A glutamate interrupted an otherwise largely hydrophobic helical face of the target, a segment of histidine ammonia-lyase from Pseudomonas. Any binder covering that face had to accommodate a charge among the leucines, valines and isoleucines.

Target sequence: MSRKLESVLAIEILVGCQALDFHEVGKASSATRALYELVRSRVPVANEDRAFYADIVAVTEQLREGEVLAVIDRVLANL

Starting minibinder, 80 residues: MSEEEFIEYFKEVYESADDDEDDDDLIARIFGSPVAADQFKSPEMAEKGVVFASLFAYAMKKGLSLEEAEEIARKIYYAN

Predicted complex (target, then binder):
Amino acid sequence: MSRKLESVLAIEILVGCQALDFHEVGKASSATRALYELVRSRVPVANEDRAFYADIVAVTEQLREGEVLAVIDRVLANL
Amino acid sequence: MSEEEFIEYFKEVYESADDDEDDDDLIARIFGSPVAADQFKSPEMAEKGVVFASLFAYAMKKGLSLEEAEEIARKIYYAN
Repeated sequence: MSRKLESVLAIEILVGCQALDFHEVGKASSATRALYELVRSRVPVANEDRAFYADIVAVTEQLREGEVLAVIDRVLANL
Repeated sequence: MSEEEFIEYFKEVYESADDDEDDDDLIARIFGSPVAADQFKSPEMAEKGVVFASLFAYAMKKGLSLEEAEEIARKIYYAN
């Protein structure tokens, strides 16, 4: 996977998690909550400062290290 | 926004992304997009954003097509 694609995906995931903070994440599906909690294990609930760059790096690492993939594998196994 | 509209948006961002594009500019494009605005308006759209982006990453790592990723996303999203 290219580094640019990884960055795009990491930013899209972060946007979704930020949007869920404006909503009620507890009403989200189990798959969504699992992914949200994975992100929040490294990225605390939204900040408006330069923390976004660090947040994107953390999510990119979660993508590269297969943490996101492991959550998806678990979700698919439980279907 | 529909699932198909989100997938089309994602493809356009990926295809238009320049390797020379500054990360700050990319962040601004994605966070300022109409798609992001829909996610902040709708919890359903926010969920789709998280799930579909994660599944695209999954599909790319597994060597799946984008069509296969979309099918998996529909299975996960509608399984609840």

All structures and outcomes here were computed, and none was checked by experiment.

Binder helices 1 and 2 lay around that glutamate, target Glu12. Helix 3 reached target His23, helix 4 ran across the target's helices, and helix 5 met its C-terminal end. Each variant introduced mutations into the best binder so far, called the baseline.

The predicted affinity conferred by F10L exceeded that of the starting design. In binder helix 1, Phe10 had made no steady target contact, whereas Leu10 rested against target Glu12. The smaller, more flexible side chain may have fitted better beside the glutamate. F10L entered the baseline.

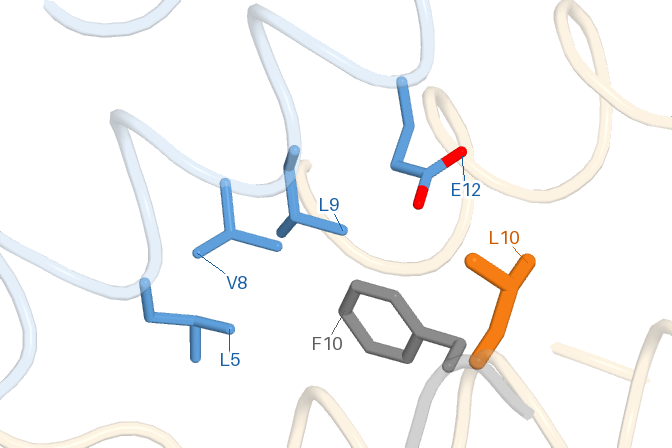
F10L is shown with the old side chain in gray, the new one in orange, and target Leu5, Val8, Leu9 and Glu12 in blue. Here and below, any dashes link polar atoms that lie close in one sampled model; a bond that most other predictions lack is treated as absent in the text.

Scoring E47V suggested poorer binding. Glu47, in binder helix 4, had hydrogen-bonded to target Thr32 and the Ser29 backbone. Valine still touched Thr32 but lost those bonds and the contact with target Ala28, suggesting that this spot preferred a polar partner.

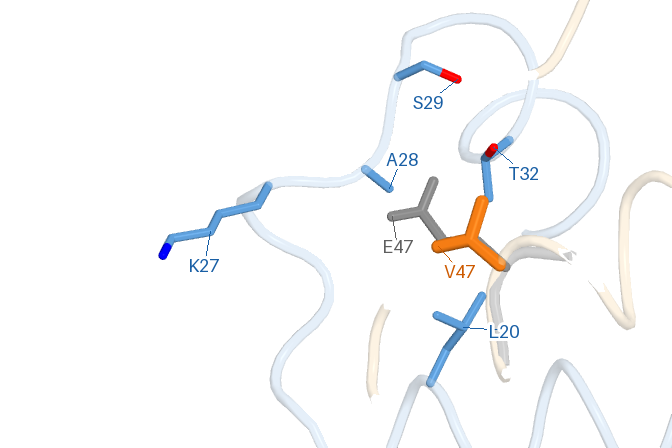
E47V is shown near target Ala28, Ser29 and Thr32.

For K75L with N80I, the predicted binding outlook was neutral. Binder position 75, in helix 5, let go of target Leu79. The terminal Ile80 traded target Ser29 and Ser30 for Ala31, Val75 and Leu79, so gains and losses may have cancelled. Neither mutation was kept.

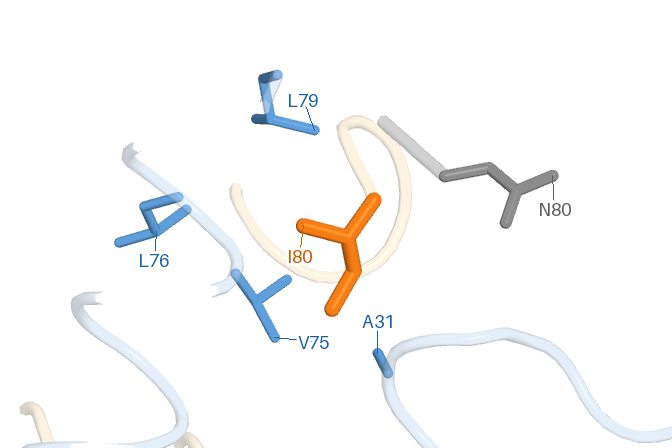
N80I is shown near target Ala31, Val75 and Leu79, with the old binder laid onto the new pose.

Once F31M and S42D were made, the binder was expected to grip about as tightly as the baseline. In helix 2, Met31 kept target Val15 and exchanged Ile11 and Leu14 for Phe52, apparently an even hydrophobic trade. Binder loop position 42 only grazed target His23 either way.

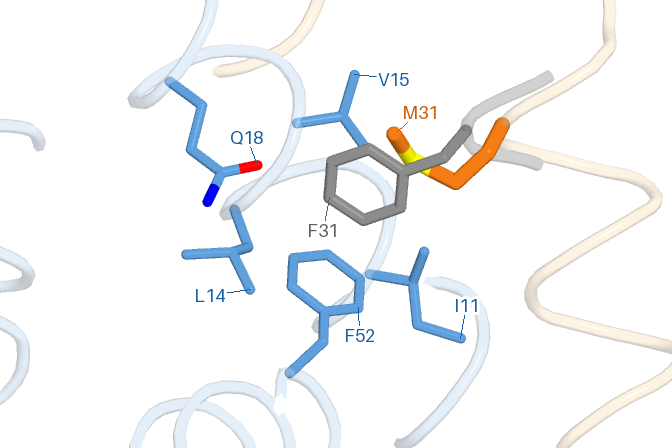
F31M is shown among target Ile11, Leu14, Val15 and Phe52.

The modelled effect of F40Q on binding was severely detrimental. Phe40, in binder helix 3, had covered target Gln18, Ala19 and Phe22, while glutamine found no lasting contact. The backbone hydrogen bonds from binder positions 39 and 40 to target His23 also vanished, so the ring probably held this segment in place.

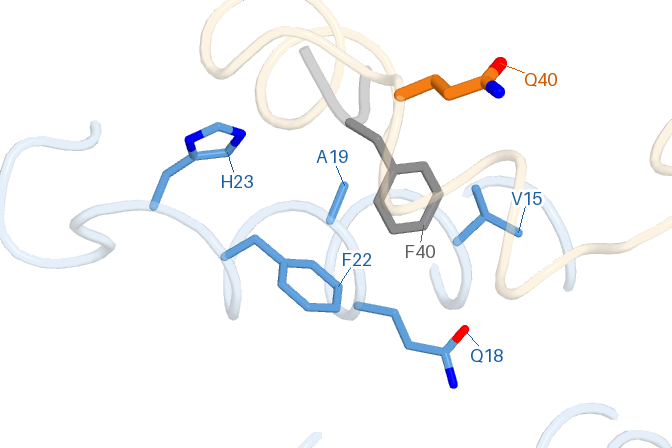
F40Q is shown beside target Gln18, Ala19, Phe22 and His23.

The computed affinity with E47S roughly equalled that of the baseline, which stayed unchanged. Binder Ser47 no longer reached target Ala28 or Ser29, but still hydrogen-bonded to Thr32. Set beside the valine result, this suggested that the bond to Thr32 mattered more than charge or length.

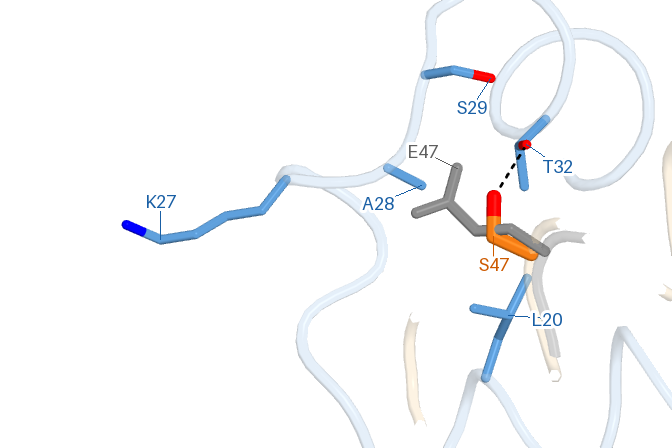
E47S is shown near target Ala28, Ser29 and Thr32.

Scoring L26H with K62E suggested essentially unchanged binding. In binder helix 2, His26 kept target Val8 but swapped Ile11 for Lys4. In helix 4, the charge reversal removed a salt bridge to target Asp73 and left Glu62 against target Leu69. That bridge seemed dispensable, at least in this pairing.

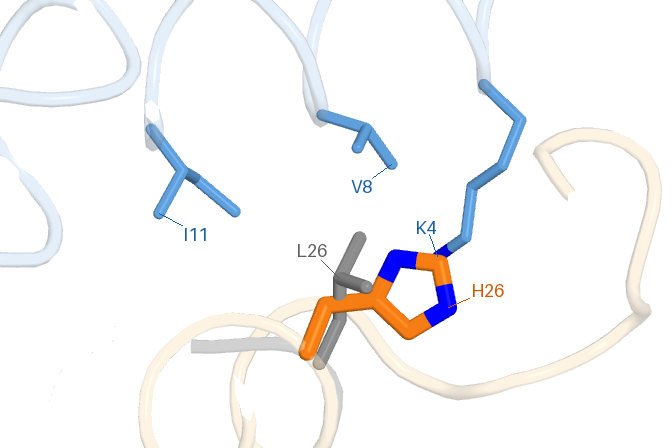
L26H is shown with target Lys4, Val8 and Ile11.

For P43T with V50Y, the predicted outlook was strongly negative. Binder Val50, in helix 4, had nestled against target Gly16, Cys17 and Leu35. Tyrosine added contacts, including target Ile13, Tyr36 and Val39, but its bulk may have strained a snug fit. Binder position 43 also shifted from target His23 to Lys27, so neither mutation could be blamed alone.

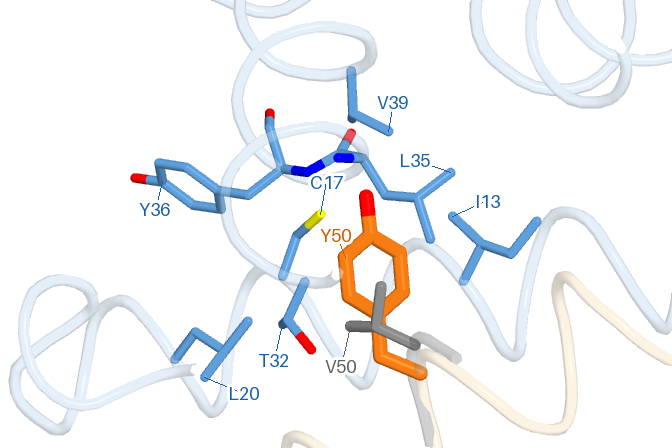
V50Y is shown among target Ile13, Cys17, Leu35, Tyr36 and Val39.

With Y14A and S42D in place, the modelled grip was about as tight as before. Alanine in binder helix 1 still met target Leu5, as tyrosine had, so the ring appeared unnecessary for that contact. Binder Asp42 again only brushed target His23.

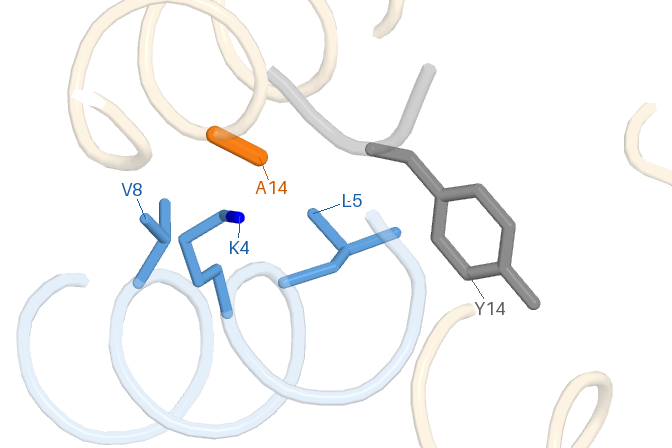
Y14A is shown near target Lys4, Leu5 and Val8, with the old binder laid onto the new pose.

The predicted effect of D19I on binding was neutral. This binder loop position scarcely reached target Lys4 with either side chain, presumably leaving isoleucine little surface to bury.

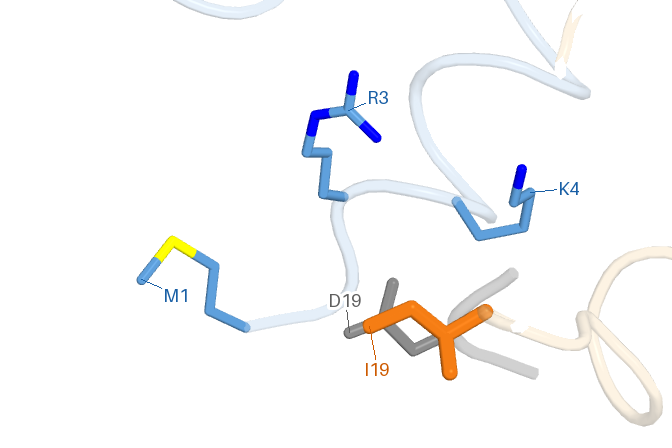
D19I is shown near target Met1, Arg3 and Lys4.

The affinity computed for Y14W with I30A trailed that of the baseline. Binder Trp14 kept target Leu5 and added Leu9. In helix 2, however, Ala30 fell short of the surface that isoleucine had covered at target Val8, Ile11 and Glu12. Lost packing was a plausible cause, though neither mutation was tested alone.

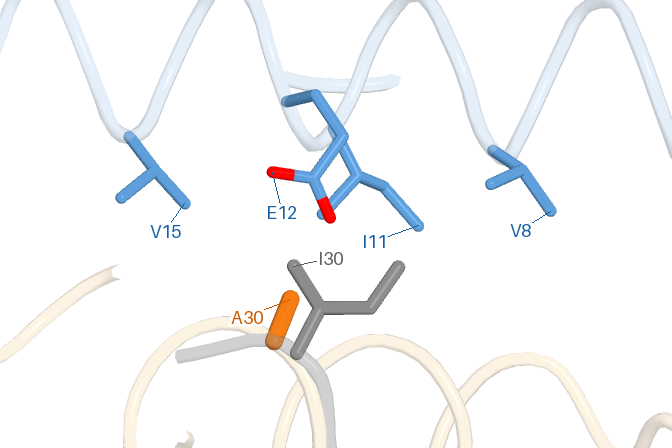
I30A is shown opposite target Val8, Ile11, Glu12 and Val15.

Scoring I30L with F31A pointed to little change in binding. Binder Leu30 retained target Val8 and Ile11, while Ala31 gave up the ring's packing against target Ile11, Leu14 and Val15. New contacts, such as binder Ile27 with target Phe52, may have compensated.

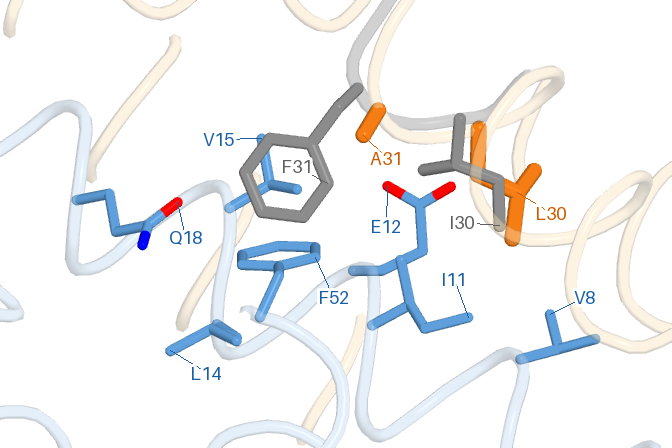
I30L and F31A are shown with target Val8, Ile11, Leu14, Val15 and Phe52.

For D18K with Q39I, the computed outlook was much poorer. Binder loop position 18 stayed at the fringe of target Lys4. In helix 3, Ile39 leaned on target Val15 and lost the backbone hydrogen bond to His23. Since isoleucine has the same backbone groups as glutamine, the segment may have shifted, although a cost from the added lysine could not be excluded.

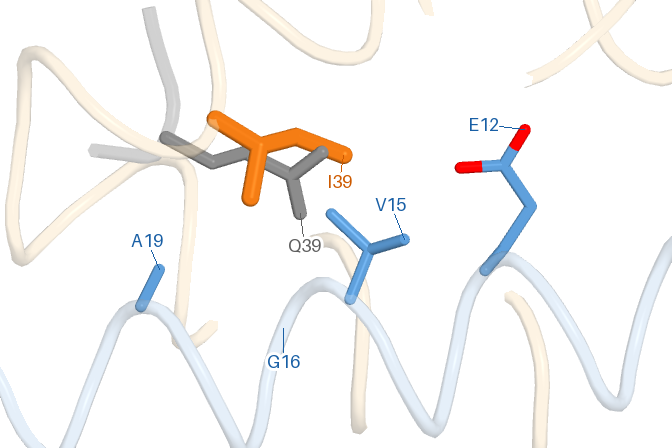
Q39I is shown near target Glu12, Val15, Gly16 and Ala19.

Once P43L and A57L were made in helix 4, the binder was predicted to grip more loosely. Its Leu43 kept target His23 and added Lys27, while its Leu57 kept target Leu9 and Leu63 and added Glu6. These contacts did not explain the decline. Crowding at position 57 or loss of the helix-starting proline might have.

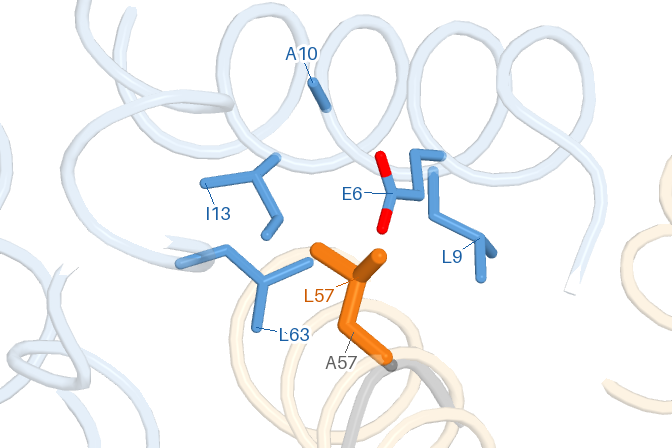
A57L is shown among target Glu6, Leu9 and Leu63.

The modelled effect of A36G with Q39L was detrimental. In binder helix 3, Gly36 lost a faint contact with target Val15, and Leu39 settled against that valine while giving up the backbone bond to target His23. This echoed the isoleucine variant, though glycine could also have loosened the helix.

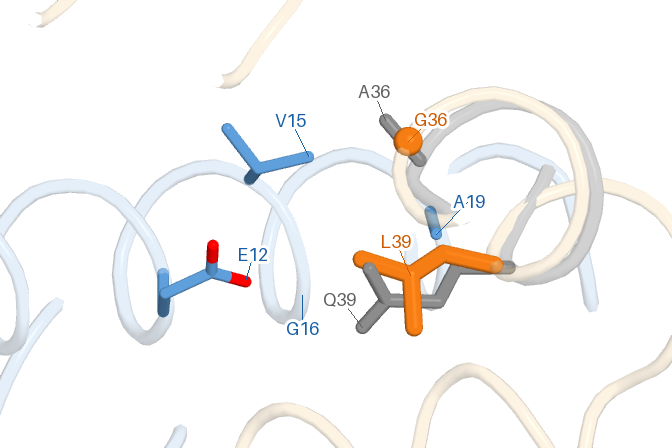
Q39L and A36G are shown near target Glu12, Val15, Gly16 and Ala19.

The predicted affinity conferred by V13R with V35F exceeded that of the baseline, which until then carried only F10L. In binder helix 1, Arg13 preserved valine's contact with target Val8 and added a salt bridge to Glu12. Its hydrocarbon stem and charged tip suited this mixed surface. Binder position 35, in helix 3, had no stable target contact before or after, making arginine the likelier but unproven contributor. Both mutations were kept.

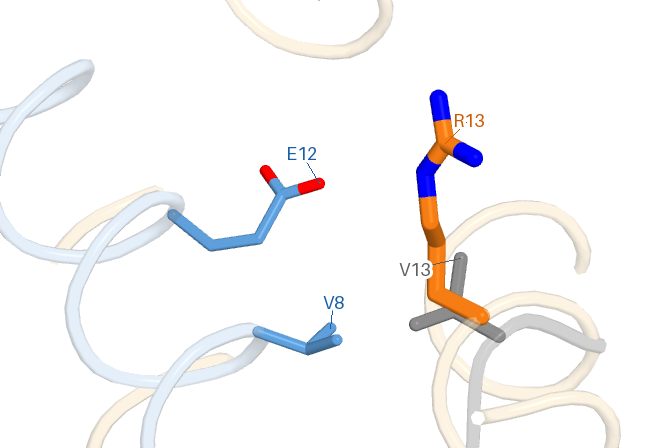
V13R is shown beside target Val8 and Glu12.

Scoring V50N on this new baseline suggested far poorer binding. Binder Asn50 left target Gly16, Cys17 and Leu35 and touched Leu20 instead. An amide is costly to bury without hydrogen-bond partners, which probably made it a poor match for this nonpolar hollow.

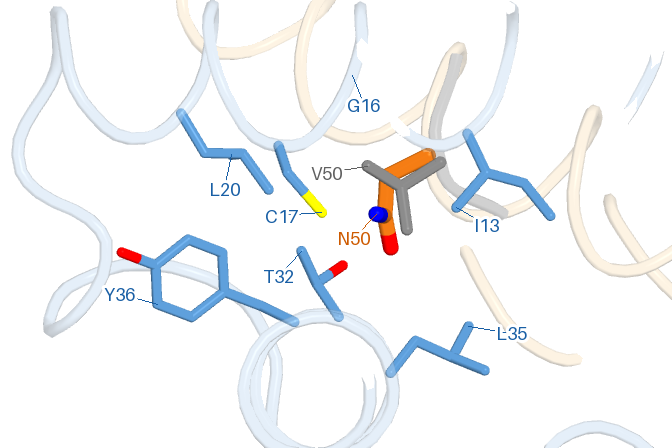
V50N is shown among target Gly16, Cys17, Leu20 and Leu35.

The best design overall carried F10L, V13R and V35F. Its interface was modelled with confidence, and it was predicted to bind better than the start.

Final sequence: MSEEEFIEYLKERYESADDDEDDDDLIARIFGSPFAADQFKSPEMAEKGVVFASLFAYAMKKGLSLEEAEEIARKIYYAN

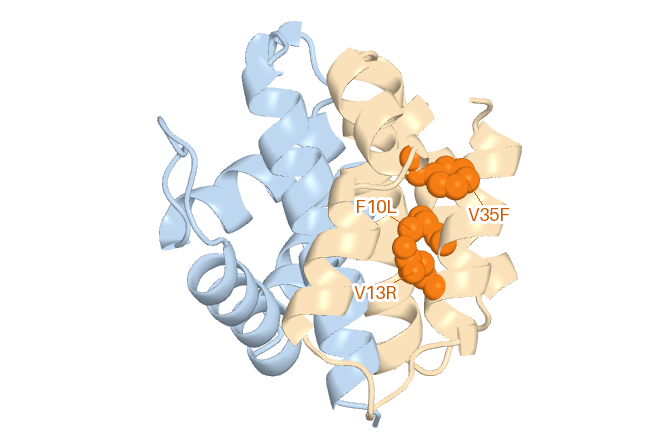
The final complex is shown with the target in pale blue, the binder in pale orange, and the F10L, V13R and V35F side chains as orange spheres.

For this target, the predictions favored a binder anchored by an aromatic Phe40 against target Gln18, Ala19 and Phe22, and by a compact, nonpolar Val50 against target Gly16, Cys17 and Leu35. They also favored a side chain at binder position 47 that could hydrogen-bond to target Thr32. Target Glu12 was best met by binder Leu10 and probably Arg13.

Paired mutations argued more tentatively for keeping a sizeable aliphatic residue at binder position 30, along with Gln39, Pro43 and a small Ala57. Binder positions 19, 31 and 42 tolerated the changes tried. The choices to avoid were polar amides at the hydrophobic anchors and a nonpolar residue at 47, and probably also a bulky ring at 50 or a hydrophobic residue at 39. Added contacts alone did not ensure better predicted binding.